Designing an antibody against a Pseudomonadota cupin domain

Target, an (S)-ureidoglycine aminohydrolase cupin domain-containing protein: MSIANIMVYGQKLPAVEESRPDATKIIAGDPLQRTWNYYESSDGKLYSGIWEAEPGTWRINYDEAEYCIILEGQSRLTDEHGAVLELRPGSAIFIPPGFKGTWEVVTRTRKHYVIYL

Starting antibody Fv, with its heavy chain (HC) and light chain (LC) each numbered sequentially: VH: QVQLQQSGAELMKPGASVKISCKATGYDITTDRTEWVKQRPGHGLEWIGEIFADDGFTNYNEKFKGKATFTADTSSNTAYMQLSSLTSEDSAVYYCARFASEDKRAIDYWGQGTSVTVSS VL: DIKMTQSPSSMYASLGERVTITCKASQDVSSFVSWFQQKPGKSPKTLIYRASNLFDGVPSRFSGSGSGQDYSLTISSLEYEDMGIYYCLQAFKLPQTFGSGTKLEIK

Predicted complex (target, then binder):
């Protein structure tokens, strides 16, 4: 294992995958997502890469854990009680398993993520 | 066939509350959103809000917050809207409608409407 | 809120005439526009969804077009049964908002 095996985000981009949140979860907008997944563990439980989404709002219910840092744009997380967390460039968060609420992309948002299933 | 059957006309006194039902047949209300719309004579159509019946998530037009409350009973495949503290401004026909979440991503079917009249 | 400016507010047209009704959104709604017909004493009926898609069972003389902020509903050859009030709706951003309606009468 060498430096050549270390992934530098933004370099040697993997293939992009386009998707949308589950249609039954979308509240507003047309949130096209782009994902460049750099790493998947051999057991399929750990994922890491770059995610980008167009404006929209959808319901989320995390069964996974996620660390992410926002690089561009503005988004909001809202919980089941209506409390809001604003996300801007430099926001670094950990979303624990069991979080339920909404993700709103206010302006095109890009993040680096690490997800553990 | 998809059908939305609403409860019958209501004559109400000011200050009372009314609950309108919207029974769906031909689909499961947990798969799509149920929209609520107000129509007053000469005022066109006005979106009140919506409910996602799978987990009870709701969105309200700000104009109707505190006035309208949405619920759903998935076992009877029925959505409800309650209007509270009724005034003459609440006299209208109220519609439920299905917002098809997949494929169309639009309102496709409408209930027949429920007339609410609030007497002075 | 997104304003949907619908025109005309009313019109008279002859049987067989081509009729066009327009809606202008105050901002881009990405073709999330629907058109409805409401006959007297009846509930609205969906004609067009997502700007240009004809809803099941709607006669082929109805069509929709547009993108961005500008949308239209066209009846290629007016029939007597087409009398009623027509509404547009945007469902791109909350709150969803309707146009003010177009009353279509046959002279």

All structures and binding outcomes here are computer predictions, not measurements.

Q: Are HC D to T at position 28, D to Y at 32 and F to W at 52, with LC F to N at 32, predicted to benefit binding?

A: No, they are strongly detrimental, and the starting design remains the reference. There, HC F52 rests on target I27 and R59, and LC F32 on target D30. The variant has no reliable pose, so the cause is unclear.

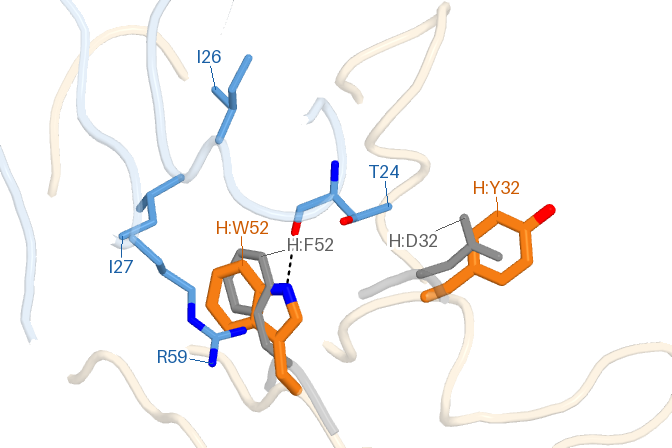
HC F to W at 52 and D to Y at 32, with target I27 and R59; old side chains are gray, new ones orange and target residues blue. Throughout, dashed lines are the polar contacts of just the one model drawn; the text goes by what most predictions agree on, which may be fewer bonds.

Q: Do HC A to P at position 53, E to K at 102 and K to S at 104 help or hurt predicted binding?

A: Neither, and the reference stays. HC E102 lies near the like-charged target D22, while K102 lies against target T24, with no net benefit. The other two positions make no lasting contact.

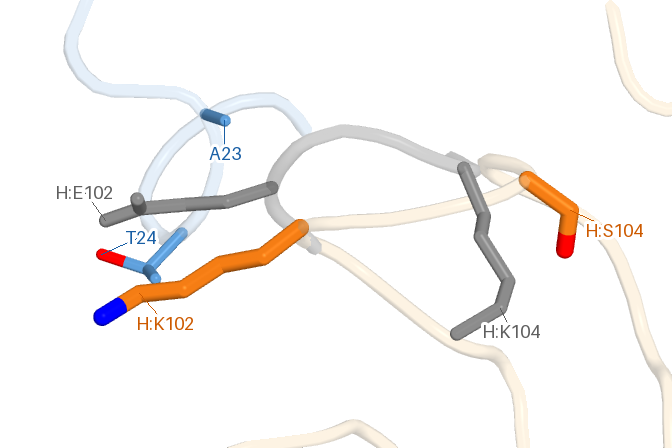
HC E to K at 102 and K to S at 104, with target A23 and T24.

Q: HC D to N at position 54, F to V at 57, N to A at 59 and E to N at 102 would impair predicted recognition. True?

A: True, severely; no dependable pose emerges. In the reference, HC D54 forms salt bridges with target K25 and R59, and HC F57 covers target I27, R59 and T102. Losing both the charge and the ring may be responsible.

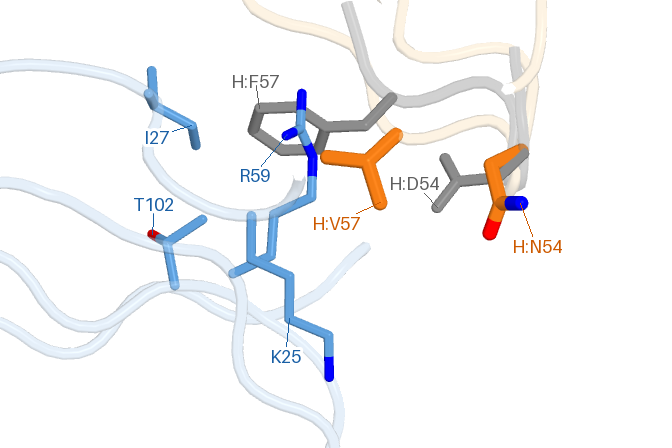
HC F to V at 57 and D to N at 54, with target K25, I27, R59 and T102.

Q: Do HC F to W at position 52, D to S at 54 and R to K at 105 improve predicted binding?

A: No, this is a regression. HC W52 touches the same target residues as F52, but S54 loses both salt bridges, and K105 gives up the bridge to target D30. The lost charge pairs are a plausible cause.

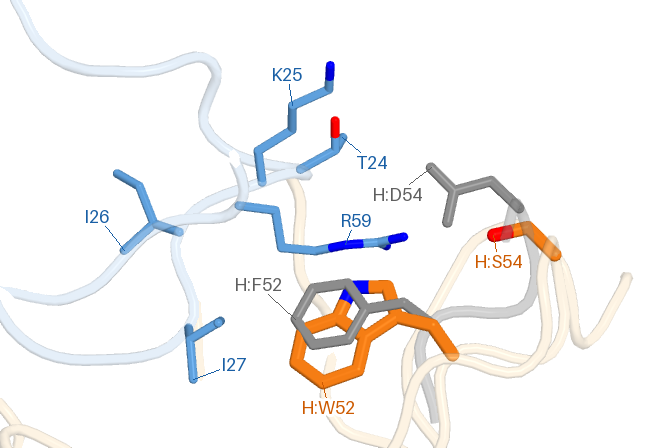
HC F to W at 52 and D to S at 54, with target K25, I27 and R59.

Q: Are HC R to K at position 33, D to P at 55, S to N at 101 and E to P at 102 predicted to be beneficial?

A: No, they are highly detrimental, and the pose is uncertain. In the reference, HC R33 hydrogen-bonds to the target I27 backbone and HC D55 pairs with target R59. Proline cannot make that salt bridge, and two prolines may distort the loops.

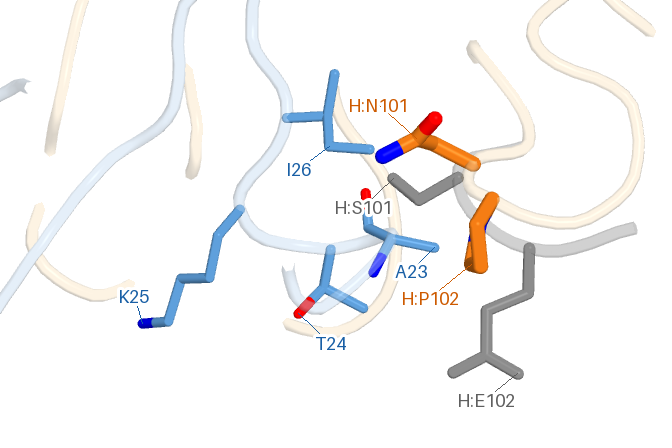
HC S to N at 101 and E to P at 102, overlaid on the reference pose near target A23 to I26.

Q: Do HC D to T at position 54 and E to G at 102, with LC F to Y at 55, help or hurt in the model?

A: They hurt, leaving no trustworthy pose. Of the three original residues, only HC D54 forms salt bridges with the target, so its lost charge is again a suspect.

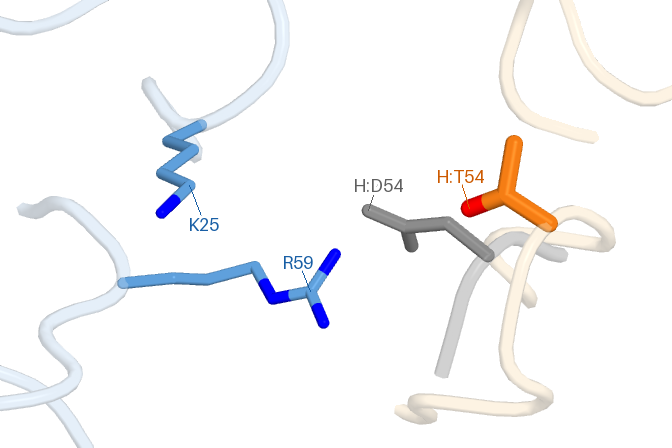
HC D to T at 54, with target K25 and R59.

Q: HC F to W at position 52 and S to R at 101, with LC F to G at 92, would impair predicted recognition. True?

A: Not true; it improves greatly, and this variant becomes the reference. The larger ring of HC W52 now spans target T24 and K25 as well as I27 and R59. HC R101 adds a hydrogen bond to the target T24 backbone, despite lying near the positive target R59, which HC D54 no longer bridges. LC G92 keeps its backbone bond to target G29, which needs no side chain. W52 appears in two earlier setbacks, so its partners probably matter.

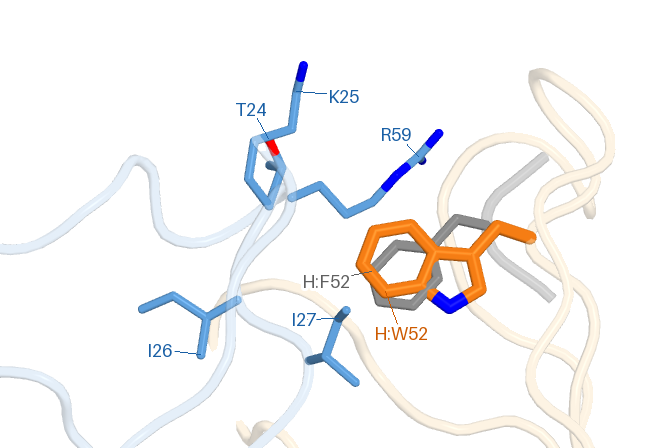
HC F to W at 52, with target T24 to I27 and R59.

Q: Do HC D to K at position 55, with LC F to Q at 32 and A to L at 91, improve modelled binding?

A: No, it regresses sharply, with no convincing pose. HC K55 puts a positive charge where an acid pairs with target R59, which likely causes repulsion. The LC F32 ring, which lies on target G29 and D30, also goes.

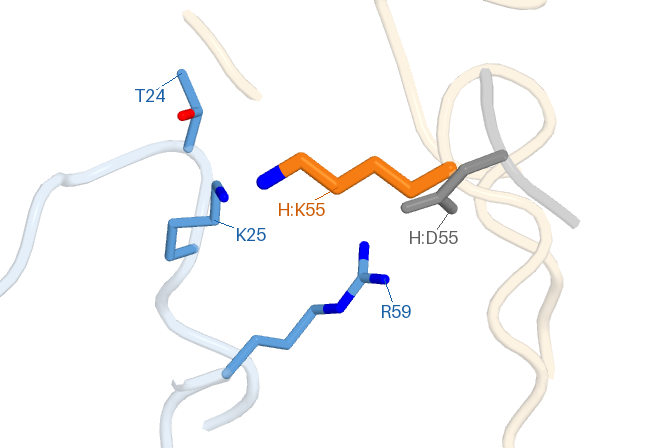
HC D to K at 55, overlaid on the reference pose near target K25 and R59.

Q: Are HC F to Y at position 57 and R to Y at 101, with LC S to L at 30, expected to benefit binding?

A: No, they are very detrimental. HC Y57 keeps target R59 but loses I27 and T102, perhaps because its hydroxyl fits poorly. HC Y101 loses the hydrogen bond to target T24, although HC W52 picks one up. LC L30 reaches target P55, apparently without compensating.

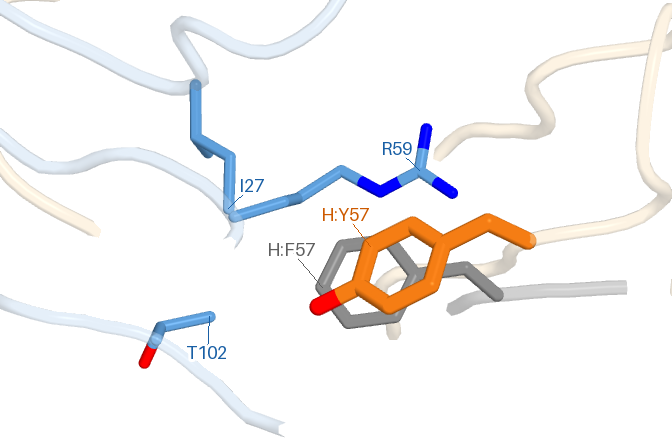
HC F to Y at 57, with target I27, R59 and T102.

Q: Does HC W to D at position 52, with LC F to Q at 32, G to L at 92 and L to V at 94, help or hurt predicted binding?

A: It hurts badly, and no pose is credible. HC W52 and LC L94 both enclose target I27 in the reference. A small acid and a shorter valine probably cover that hydrophobic side chain poorly.

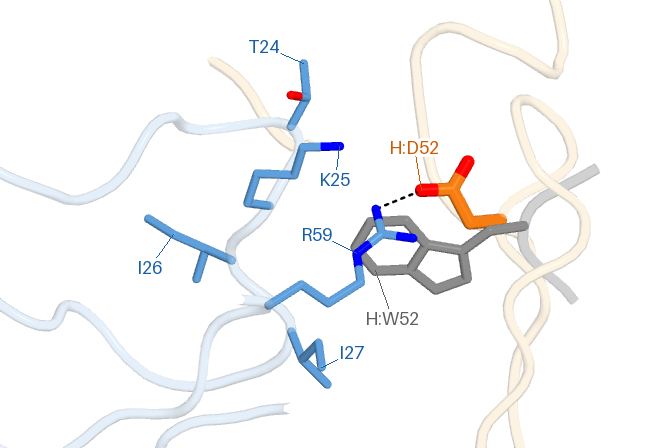
HC W to D at 52, with target T24 to I27 and R59.

Q: HC R to I at position 33, W to K at 52 and F to E at 57, with LC K to T at 93, would impair predicted recognition. True?

A: True, greatly, and the pose is unresolved. Charges replace both rings around target I27, and isoleucine cannot supply the side-chain hydrogen bonds that HC R33 makes to the backbone of target I26 and I27.

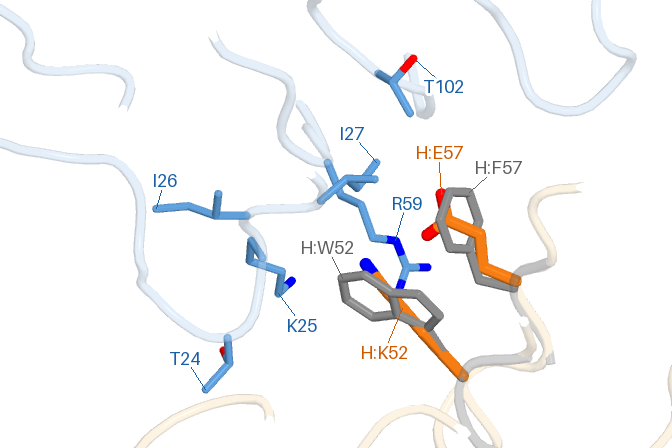
HC W to K at 52 and F to E at 57, overlaid on the reference pose near target I27, R59 and T102.

Q: Does HC E to K at position 102, with LC G to F at 92 and K to R at 93, improve predicted binding?

A: No, it is a step back. LC R93 gains a salt bridge to target E104 and a hydrogen bond to the target V106 backbone. LC F92 leans on target G29 and P55, while HC K102 only grazes target T24. These mostly richer contacts do not explain the decline.

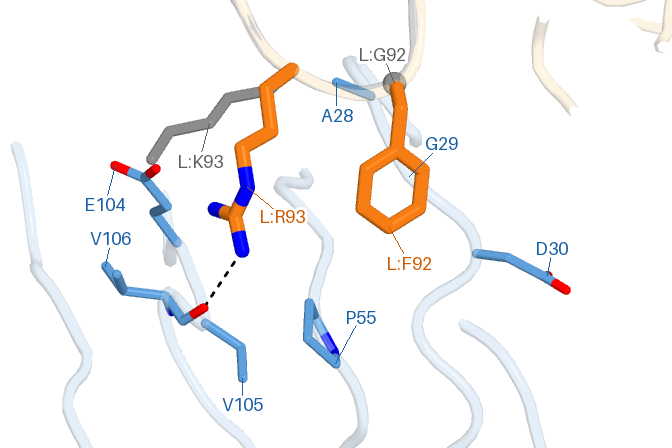
LC K to R at 93 and G to F at 92, with target G29, P55, E104 and V106.

Q: Are HC W to F at position 52, A to P at 53 and R to I at 101, with LC G to F at 92, predicted to be beneficial?

A: No, they are strongly detrimental. HC F52 no longer reaches target T24 and K25, and HC I101 touches target A23 and T24 without a hydrogen bond. With LC F92 restored too, the earlier gain is probably undone.

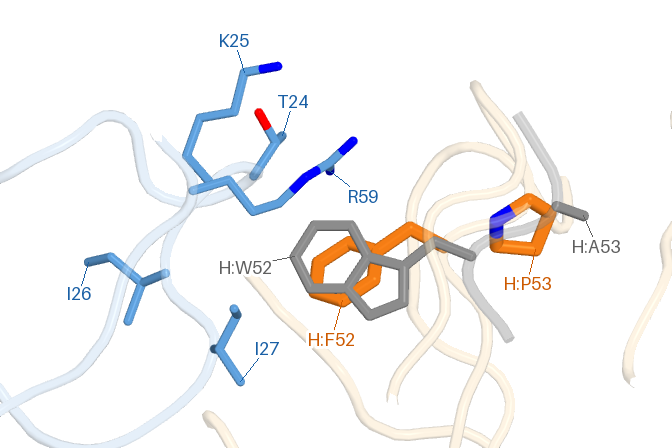
HC W to F at 52 and A to P at 53, with target T24, K25, I27 and R59.

Q: Does HC N to Q at position 59, with LC F to V at 32 and K to R at 93, help or hurt modelled binding?

A: It helps, giving a new reference. The longer HC Q59 settles against target I27, which N59 only brushes. LC V32 keeps target G29 but lets go of D30, and LC R93 bonds to the target V106 backbone. LC A91 and L94 gain contacts with target G29 and A28 respectively, suggesting a closer fit along this loop.

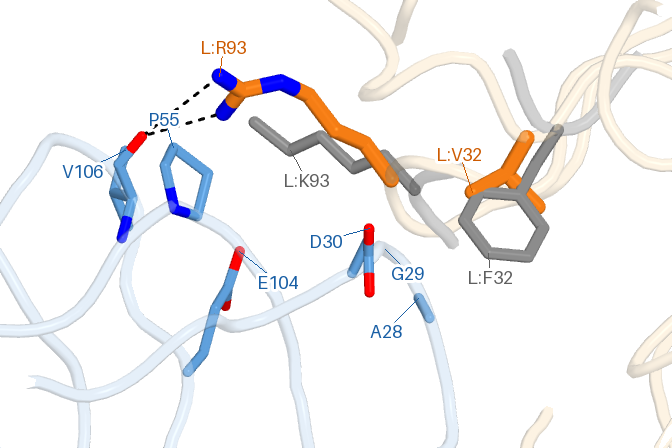
LC F to V at 32 and K to R at 93, with target G29, D30 and V106.

Q: HC D to E at position 55, with LC V to A at 32, A to L at 91 and R to Y at 93, would impair predicted recognition. True?

A: True, severely. LC A32 loses target G29, and HC W52 slips off target T24. Yet HC E55 bridges both target K25 and R59, LC L91 adds target A28, and LC Y93 adds target P55. The contacts explain the size of the drop poorly.

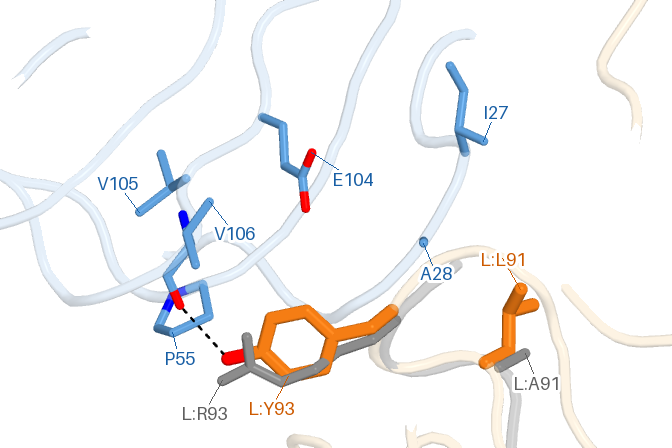
LC R to Y at 93 and A to L at 91, with target A28, P55 and V106.

Q: Do HC T to D at position 31 and K to S at 104, with LC A to N at 91 and Q to M at 96, improve predicted binding?

A: Yes, and this variant becomes the reference. LC N91 keeps the backbone bond to target G29, rests on target A28 and adds a hydrogen bond to the target I27 backbone. The other three make no lasting target contact, so N91 is the likeliest contributor, though it is never tested alone.

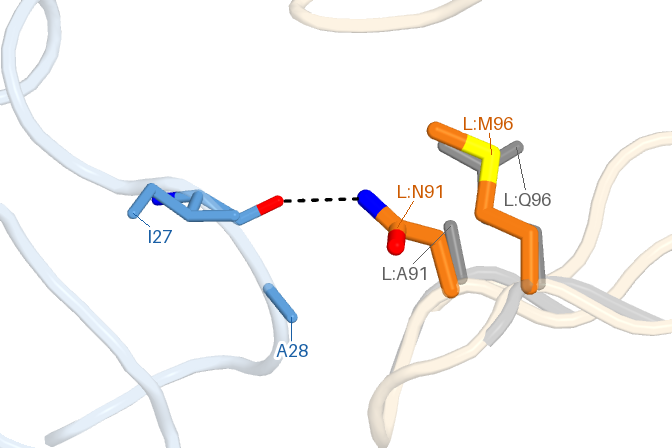
LC A to N at 91 and Q to M at 96, with target I27 and A28.

This last reference is the best design overall, with a confidently modelled interface and much better predicted binding than the start: VH: QVQLQQSGAELMKPGASVKISCKATGYDITDDRTEWVKQRPGHGLEWIGEIWADDGFTQYNEKFKGKATFTADTSSNTAYMQLSSLTSEDSAVYYCARFAREDSRAIDYWGQGTSVTVSS VL: DIKMTQSPSSMYASLGERVTITCKASQDVSSVVSWFQQKPGKSPKTLIYRASNLFDGVPSRFSGSGSGQDYSLTISSLEYEDMGIYYCLQNGRLPMTFGSGTKLEIK

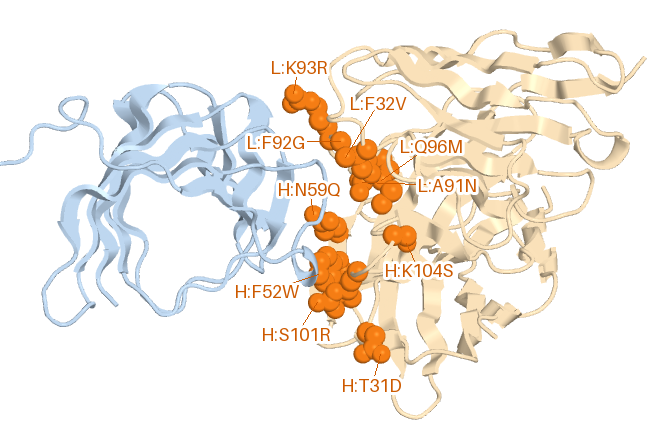
The final complex, with the target pale blue, the binder pale orange and side chains that differ from the start as orange spheres.

The predictions favor a binder that wraps target T24 to G29 and the nearby target R59. Target I27 is central, enclosed by aromatic HC W52 and F57, the longer HC Q59 and hydrophobic LC L94. The exposed target backbone suits hydrogen-bonding side chains: HC R33 for I26 and I27, HC R101 for T24, LC N91 for I27 and LC R93 for V106. Target G29 pairs with the backbone of LC N91 and G92, with compact LC V32 alongside, and target R59 takes an acid, HC D55.

The predictions disfavor variants that put charges in place of the HC 52 and 57 rings, remove the acid at HC 54 or 55, or put bulk back at LC 92. Because every variant combines changes, these preferences are inferences, and extra contacts alone do not ensure better predicted binding.